User: The target is small ribosomal subunit protein eS6 from Candidatus Bathyarchaeota archaeon.

Target sequence: MPPRLKLNITDSKNRKSEPLLLDGSQAAPFIGLKIGDIVDGSLIGRPGERFKITGGADISGFPMIQGLRGSVKKYMLLDHGKGQKKYPKGYRVKKMVRGEMISEDTAQVNLIKVD

Starting minibinder sequence: SEEERDRAREVAGKLLNAVVSESPRIRRALAERAAEYIRAKRNLERGVDFIVRLIREQDREERERAVRALRRLMERDGGDYAREAREVIRRVEQ

Structure prediction before any mutation:
């Protein structure tokens, strides 16, 4: 059975975000694409619009990282995120992450509308 | 290897995304065969074969749309997918 996929679709210009749950057949075209890729809105019922893949997470909640090739699961030292209150600039936190490519283990993908 | 499987998924994903972006009919055909596609993309040759068959099943107009999409893809991303895109075009136009 093809995996299902939750999309988080953001239109920053109109300050709108909406979720969209794809079943396995609707999710299949996304497998193999990676952070940074542009997808046509027809894949999600919005022809005439285009979307950029900006991120996602696997079924365990591990975030996808742009620049990490493939769909690997890897333990990495990362700079802490913006807004981390206790960590000085340059401090790194160990996190389990996923590669940038959407795979059968991906549970969520973030899209942003592009013009 | 796992690297080979990742590359196969990447190539198939990019080729198919280009094609289905131009053709609602091919997108619907893919949806009907999603499980077959997922299995095929574990191997580069099988992924390419699946995409060729998917396009060849379509009428002339849709096949031409797919070919045009693949030609545009050949010029993008530094040509990273050009070899496989060209192979699909060749087999579709045979």
């Amino acid at each position: 059975m093809p995996p299902r996929l939750k999309l988080n679709i953001t239109d920053s210009k109109n300050r709108k975000s909406e979720p969209l749950l794809l079943d396995g057949s609707q999710a299949a075209p996304f497998i193999g694409l990676k952070i940074g890729d542009i997808v046509d809105g027809s894949l999600i019922g919005r022809p005439g619009e285009r979307f950029k893949i900006t991120g996602g997470a696997d079924i365990s909640g591990f975030p996808m990282i742009q620049g990490l090739r493939g769909s690997v699961k890897k333990y990495m030292l990362l700079d802490h995120g913006k807004g981390q209150k206790k960590y000085p600039k340059g401090y790194r936190v160990k996190k389990m992450v996923r590669g940038e490519m959407i795979s059968e283990d991906t549970a969520q993908v973030n899209l942003i509308k592009v013009d | 290897s796992e690297e080979e499987r990742d590359r196969a998924r990447e190539v198939a994903g990019k080729l198919l995304n280009a094609v289905v972006s131009e053709s609602p009919r091919i997108r619907r055909a893919l949806a009907e065969r999603a499980a077959e596609y997922i299995r095929a993309k574990r191997n580069l040759e099988r992924g390419v074969d699946f995409i060729v068959r998917l396009i060849r099943e379509q009428d002339r107009e849709e096949r031409e749309r797919a070919v045009r999409a693949l030609r545009r893809l050949m010029e993008r991303d530094g040509g990273d997918y050009a070899r496989e895109a060209r192979e699909v075009i060749r087999r579709v136009e045979q």

Expert: Every structure and binding outcome here is a prediction, with no measured affinity behind it.

User: What happens with N17D in the binder's first helix, plus R27N and A31V in its second?

Expert: The design is predicted to bind far worse, so the start remains the running best. Originally, N17 rests against target L33 and hydrogen-bonds to the target's I38 backbone, R27 engages target S42 and L43, and A31 grazes target S25. The variant has no reliable docked structure, leaving the cause unclear.

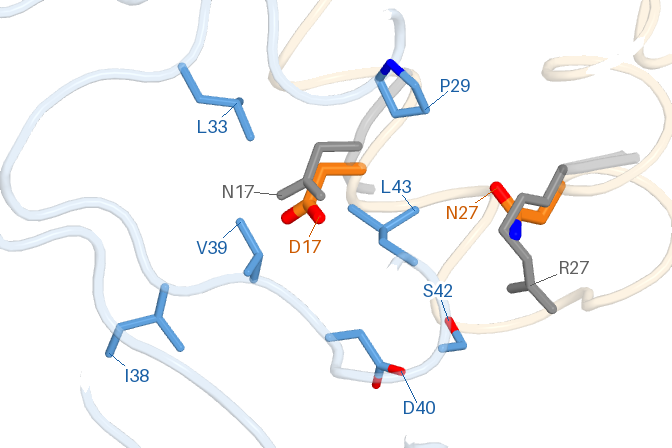
N17D and R27N near target L33, I38, S42 and L43, with old side chains gray, new ones orange and target residues blue. Here and below, any dashes link polar atoms that lie close in one sampled model; the text follows the consensus of the predictions, so the two can differ.

User: What about E10W, S21M and A34V?

Expert: Together they are predicted to impair binding and are dropped. W10 trades a salt bridge with target K34 for packing there and a hydrogen bond to target D37. M21 adds target L43 to its D40 contact, and V34 shifts from target S25 to A28. Binder R9 loses its salt bridge to target E104, and binder D6 loosens its hold, so lost polar contacts may outweigh the added packing.

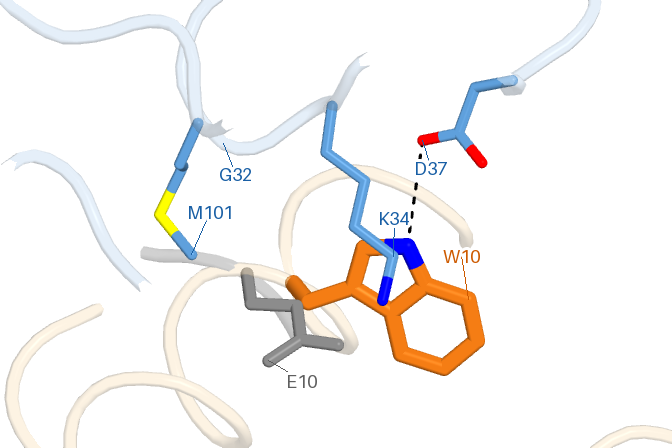
E10W with target G32, K34 and D37.

User: And E10R alone, in the first helix?

Expert: This is a better predicted binder and becomes the running best. Glutamate pairs with target K34, whereas arginine forms a salt bridge with target D37, hydrogen-bonds to the target's G32 backbone and lies along K34. Binder R42 also pairs with target E104. These gains apparently outweigh the nearby positive charge of K34 and the loss of binder N17's hydrogen bond.

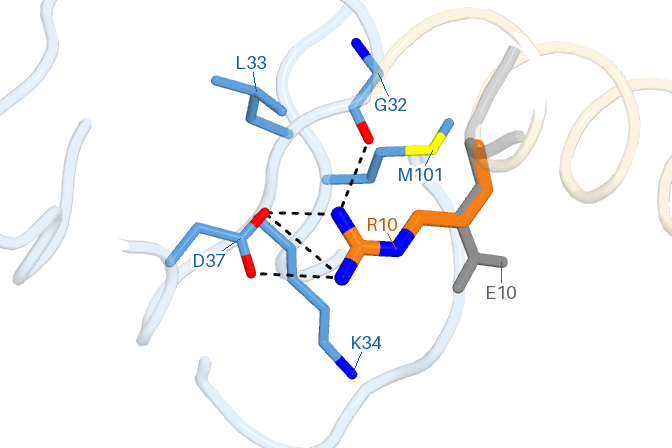
E10R with target G32, K34 and D37.

User: How do G13A in the first helix and I38Q in the second fare?

Expert: The modelled interface deteriorates, and neither is kept. A13 sits more firmly against target G32 and L33 than glycine does, but Q38 only brushes target P2's neighbourhood, I31 and E104, where isoleucine packs. Binder D6 and N17 lose contacts too. A polar amide may suit this largely nonpolar patch poorly, though the substitutions are not separated.

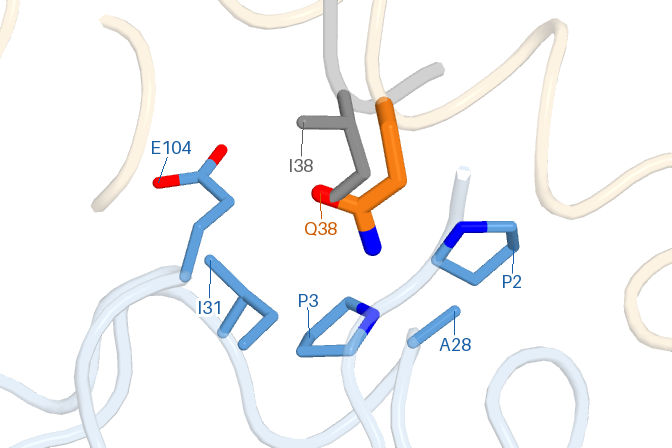
I38Q with target P2, I31 and E104.

User: What does L16I do in the first helix?

Expert: It is predicted to improve binding and is carried forward. Leucine has no lasting contact with the target, and isoleucine just grazes target P29. So faint a contact does little to explain the gain.

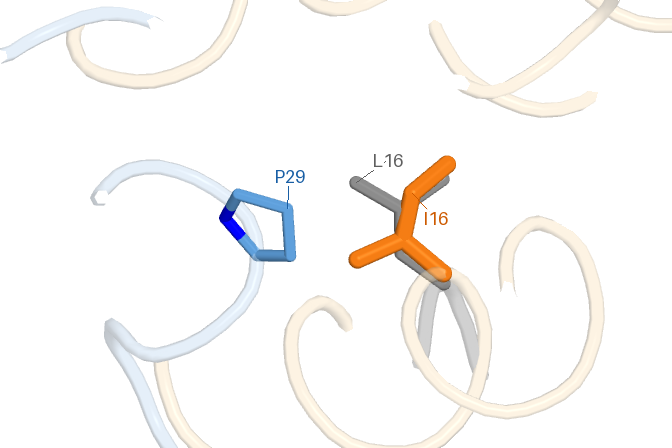
L16I with target P29.

User: What if N17L and A34S come with K41P, in the loop after the second helix?

Expert: The design is predicted to bind better, making it the running best. L17 keeps asparagine's contact with target L33 and adds V39, a sensible hydrophobic match. S34 adds target P2 to S25. P41 gives up lysine's packing and backbone hydrogen bond at target I31, and binder R42 loses its salt bridge. The leucine may help, but the credit belongs to the set.

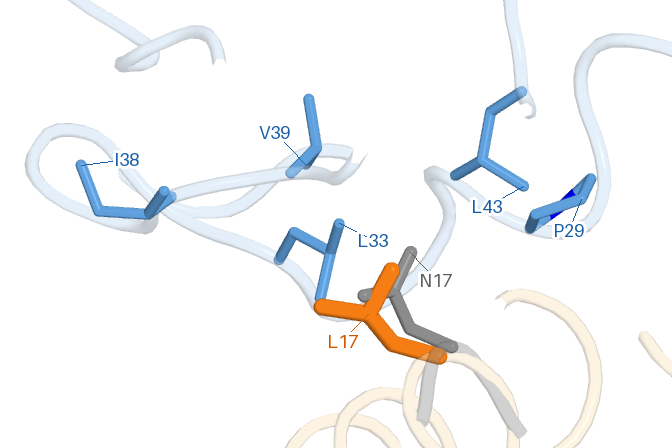
N17L with target L33 and V39.

User: How about L30Y and A31Q, neighbours in the second helix?

Expert: The pair gives a poorer predicted binder and is discarded. Y30 keeps leucine's packing on target A28 and P29 and adds a hydrogen bond to the A28 backbone. Q31 reaches target P29 as well as S25, while binder S34 slips off S25. Despite the added contacts, larger side chains may fit less well against this target helix.

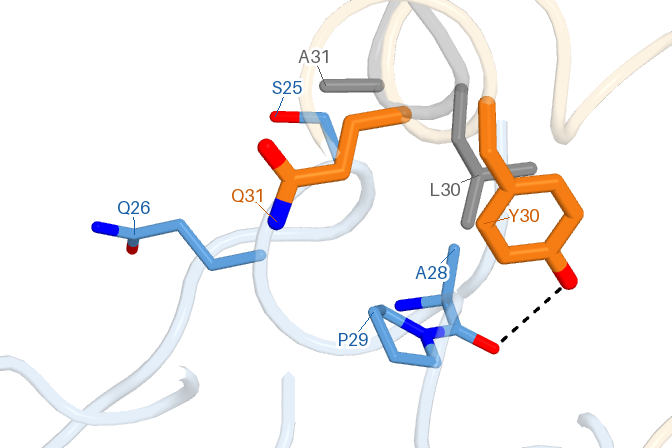
L30Y and A31Q with target S25, A28 and P29.

User: And L30Y with D6N and R10T in the first helix?

Expert: Predicted binding is much worse, and the running best stands. No trustworthy pose emerges to compare with D6 on target G70 and M101, or L30 on target A28 and P29. Threonine lacks the length and charge for R10's salt bridge to target D37, which is one possible cause.

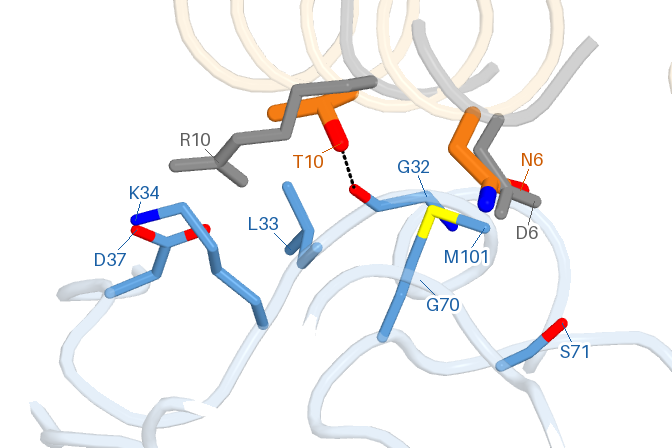
R10T and D6N with target G32, D37, G70 and M101.

User: What comes of D6E and R10E, with L44A in the third helix?

Expert: They are predicted to impair binding severely and are not kept. E10 restores the salt bridge with target K34 but gives up arginine's bonds to target G32 and D37. E6 leaves target M101 and hydrogen-bonds to S71, while neither residue at binder position 44 holds the target. The result fits the earlier preference for arginine, without isolating it.

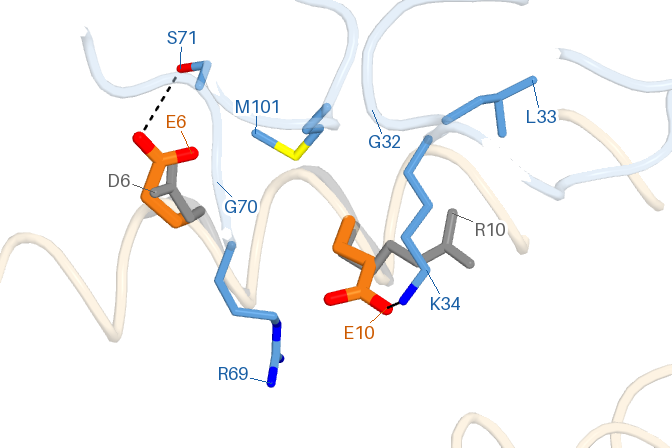
R10E and D6E with target G32, K34, S71 and M101.

User: What about Y37L, in the second helix?

Expert: This design is a far poorer predicted binder, so tyrosine stays. Y37 lies against target A28, whereas leucine makes no stable contact, and binder S34 also comes away from target S25. The ring's reach probably helps seat this helix.

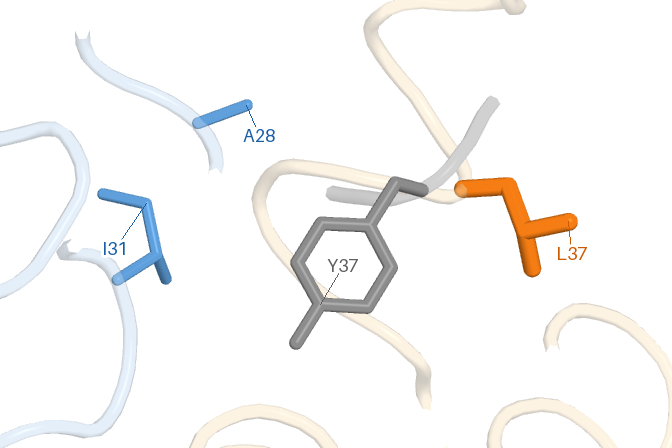
Y37L with target A28 and I31.

User: And E2M, near the binder's N-terminus, with S34A?

Expert: The modelled interface improves, and this becomes the running best. Binder position 2 has no steady target contact either way, and A34 meets target P2 and S25 just as serine does. Alanine generally favors helices, but the contacts do not explain the gain or say which substitution supplies it.

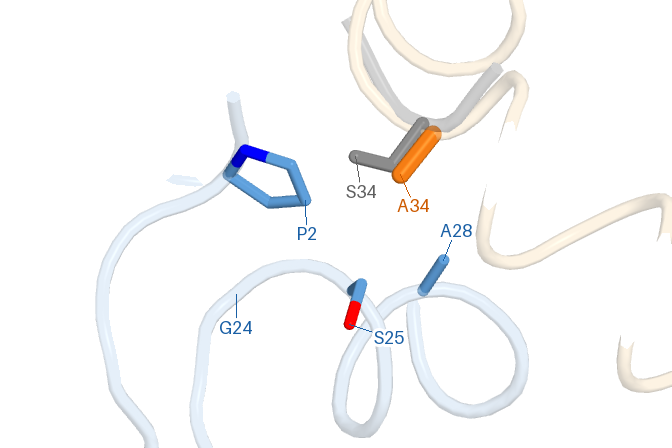
S34A with target P2 and S25.

User: What does S21L do in the first helix?

Expert: It is predicted to impair binding sharply, and serine stays. S21 only skims target D40, S42 and L43, while leucine presses on D40 and L43. Binder R27 gains backbone hydrogen bonds, but binder L17 shifts from target V39 to L43. Nonpolar bulk beside an aspartate may be costly, consistent with the earlier design containing M21.

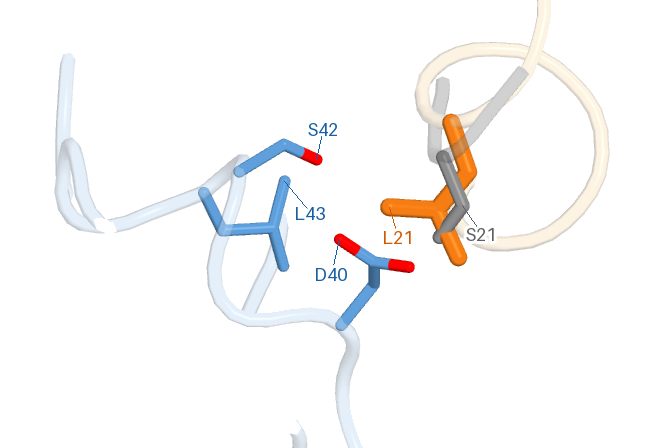
S21L with target D40, S42 and L43.

User: How do D6Y, K14S and L30V fare?

Expert: The design is predicted to bind much worse and is set aside. Y6 adds packing on target R69 and a hydrogen bond to target E100. However, S14 loses lysine's salt bridge with target D37, and the shorter V30 keeps target P29 but loses A28. Those losses may outweigh the gains.

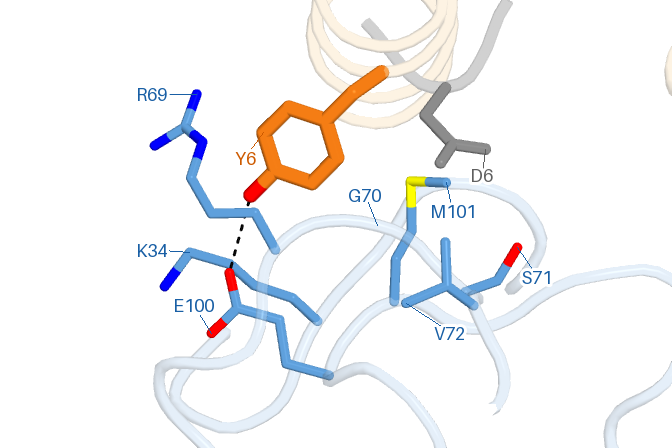
D6Y with target R69, G70, E100 and M101.

User: What about R9K in the first helix, with I38P?

Expert: The modelled interface deteriorates greatly, so both are dropped. K9 retains arginine's salt bridge to target E104 and contact with M101, but loses I31. P38 gives up isoleucine's packing on target P2 and I31. Both thus uncover the same hydrophobic residue, and proline may also distort the second helix.

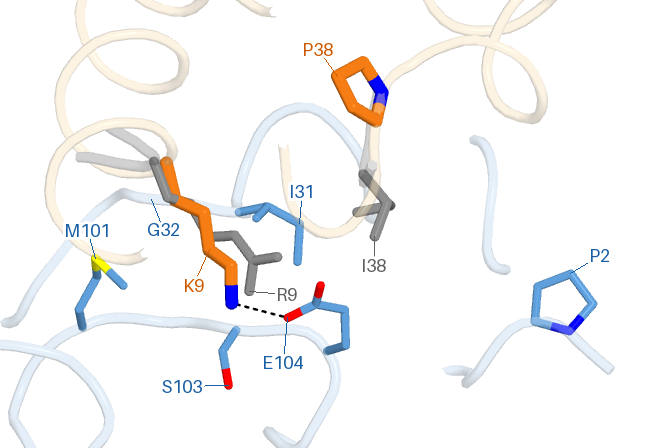
R9K and I38P with target P2, I31, M101 and E104.

User: And D6Q with V20Y and A35I?

Expert: This is a much poorer predicted binder, leaving the running best unchanged. Beforehand, D6 rests on target G70 and M101, V20 grazes target P29 and L43, and A35 grazes target M1 and P2. Enlarging all three might crowd the interface, but no dependable pose is available to show it.

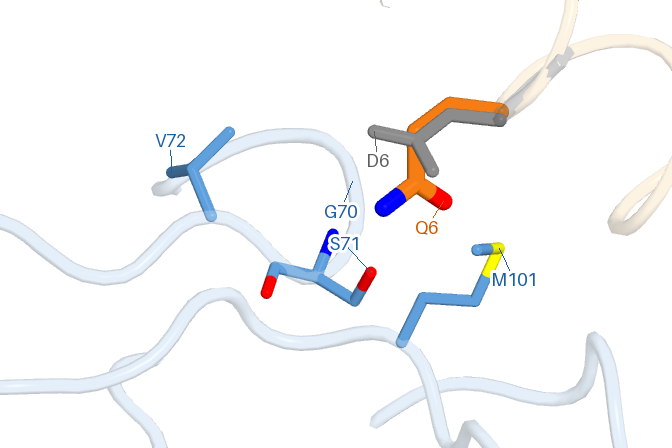
D6Q with target G70, S71 and M101, the variant laid onto the earlier design's pose.

User: What if D6Q comes with I16L and A35V instead?

Expert: Binding is again predicted to be far worse, and none is kept. Q6 hydrogen-bonds to target S71 but leaves M101, L16 loses the light touch on target P29, and V35 settles against target P2. Binder Y37 takes over target I31 from binder I38. The design undoes the favorable L16I, though the blame cannot be divided.

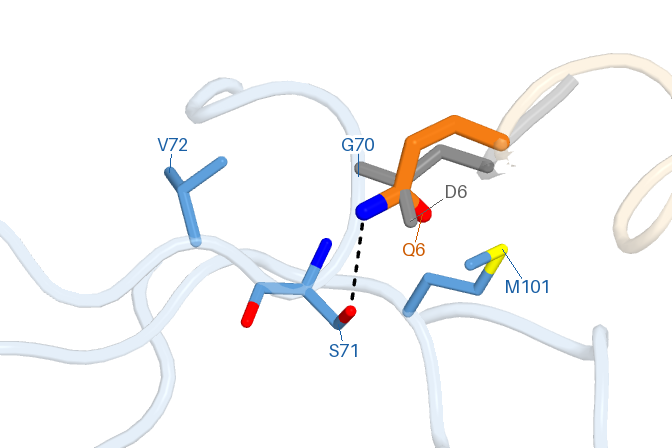
D6Q with target G70, S71 and M101.

User: How about R10F and L17M?

Expert: They are predicted to impair binding heavily and are discarded. M17 spreads beyond target L33 and V39 to P29 and L43. F10 still lies against target K34 but cannot make arginine's bonds to target G32 and D37. The extra packing seemingly fails to replace those polar contacts.

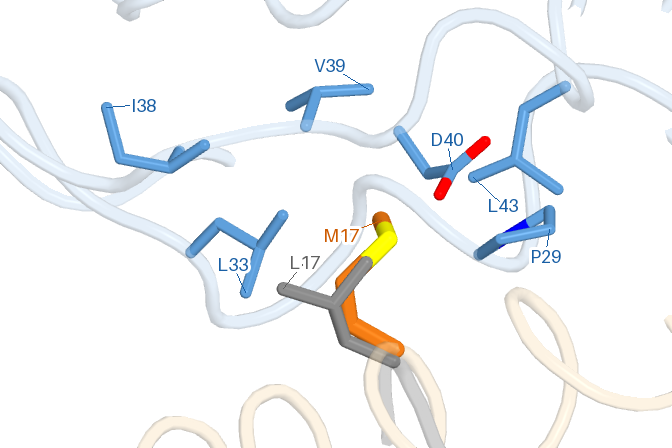
L17M with target P29, L33, V39 and L43.

User: And L30F alone?

Expert: The design is predicted to bind far worse, so leucine stays. Both side chains cover target A28 and P29, but with phenylalanine, binder Y37 loses A28. The ring may displace that tyrosine, whose contact also disappears with Y37L.

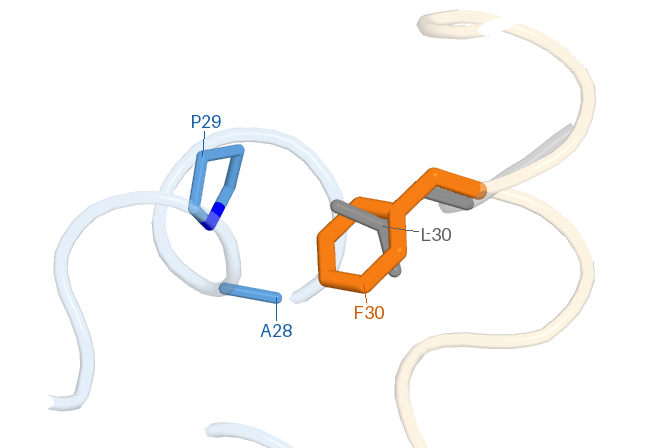
L30F with target A28 and P29.

User: What does R27Y do in the second helix?

Expert: It gives a poorer predicted binder and is not adopted. Tyrosine keeps arginine's packing on target L43, adds a hydrogen bond to its backbone and reaches target P29. These added contacts leave the decline unexplained.

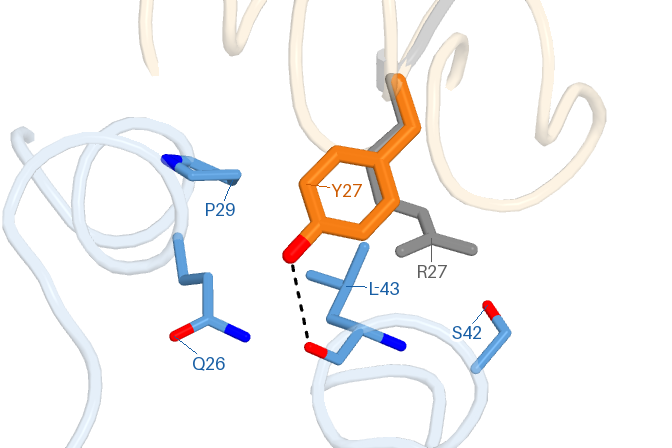
R27Y with target P29 and L43.

User: Which design is best overall?

Expert: The one reached with E2M and S34A, which is predicted to bind far better than the start. It carries E2M, E10R, L16I, N17L and K41P, with position 34 back at alanine.

Final sequence: SMEERDRARRVAGKLILAVVSESPRIRRALAERAAEYIRAPRNLERGVDFIVRLIREQDREERERAVRALRRLMERDGGDYAREAREVIRRVEQ

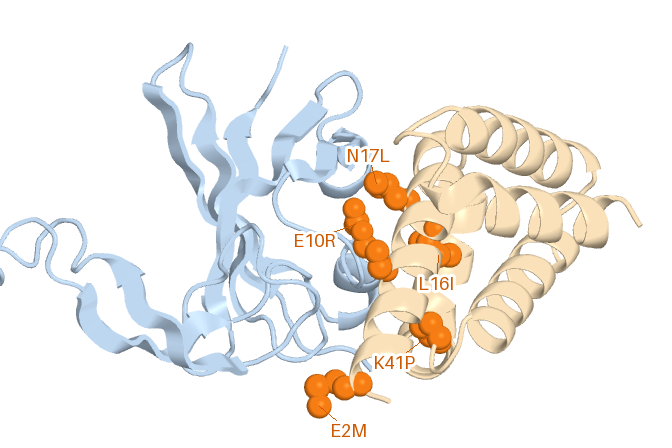
The whole final complex, with the target pale blue, the binder pale orange and side chains that differ from the start as orange spheres.

User: What does this target want from a binder?

Expert: Along the binder's first helix, the predictions favor long, positive side chains: R10 for target D37 and the G32 backbone, K14 for D37, and R9 for target E104, I31 and M101. L17 supplies a hydrophobic partner for target L33 and V39, and isoleucine is preferred to leucine at 16. D6 stays against target G70 and M101, although its replacements appear only in combinations.

Along the second helix, they favor well-fitted packing: R27 on target L43, L30 on target A28 and P29, Y37 on A28, and I38 on target P2 and I31, with small alanines at 31 and 34 beside target S25.

The clearest things to avoid in these predictions are leucine at binder positions 21 or 37, phenylalanine at 30 and tyrosine at 27. Combined substitutions also argue against giving up R10 or putting glutamine or proline at 38. Extra contacts alone are a poor guide, since bulkier side chains often add them while predicted binding worsens.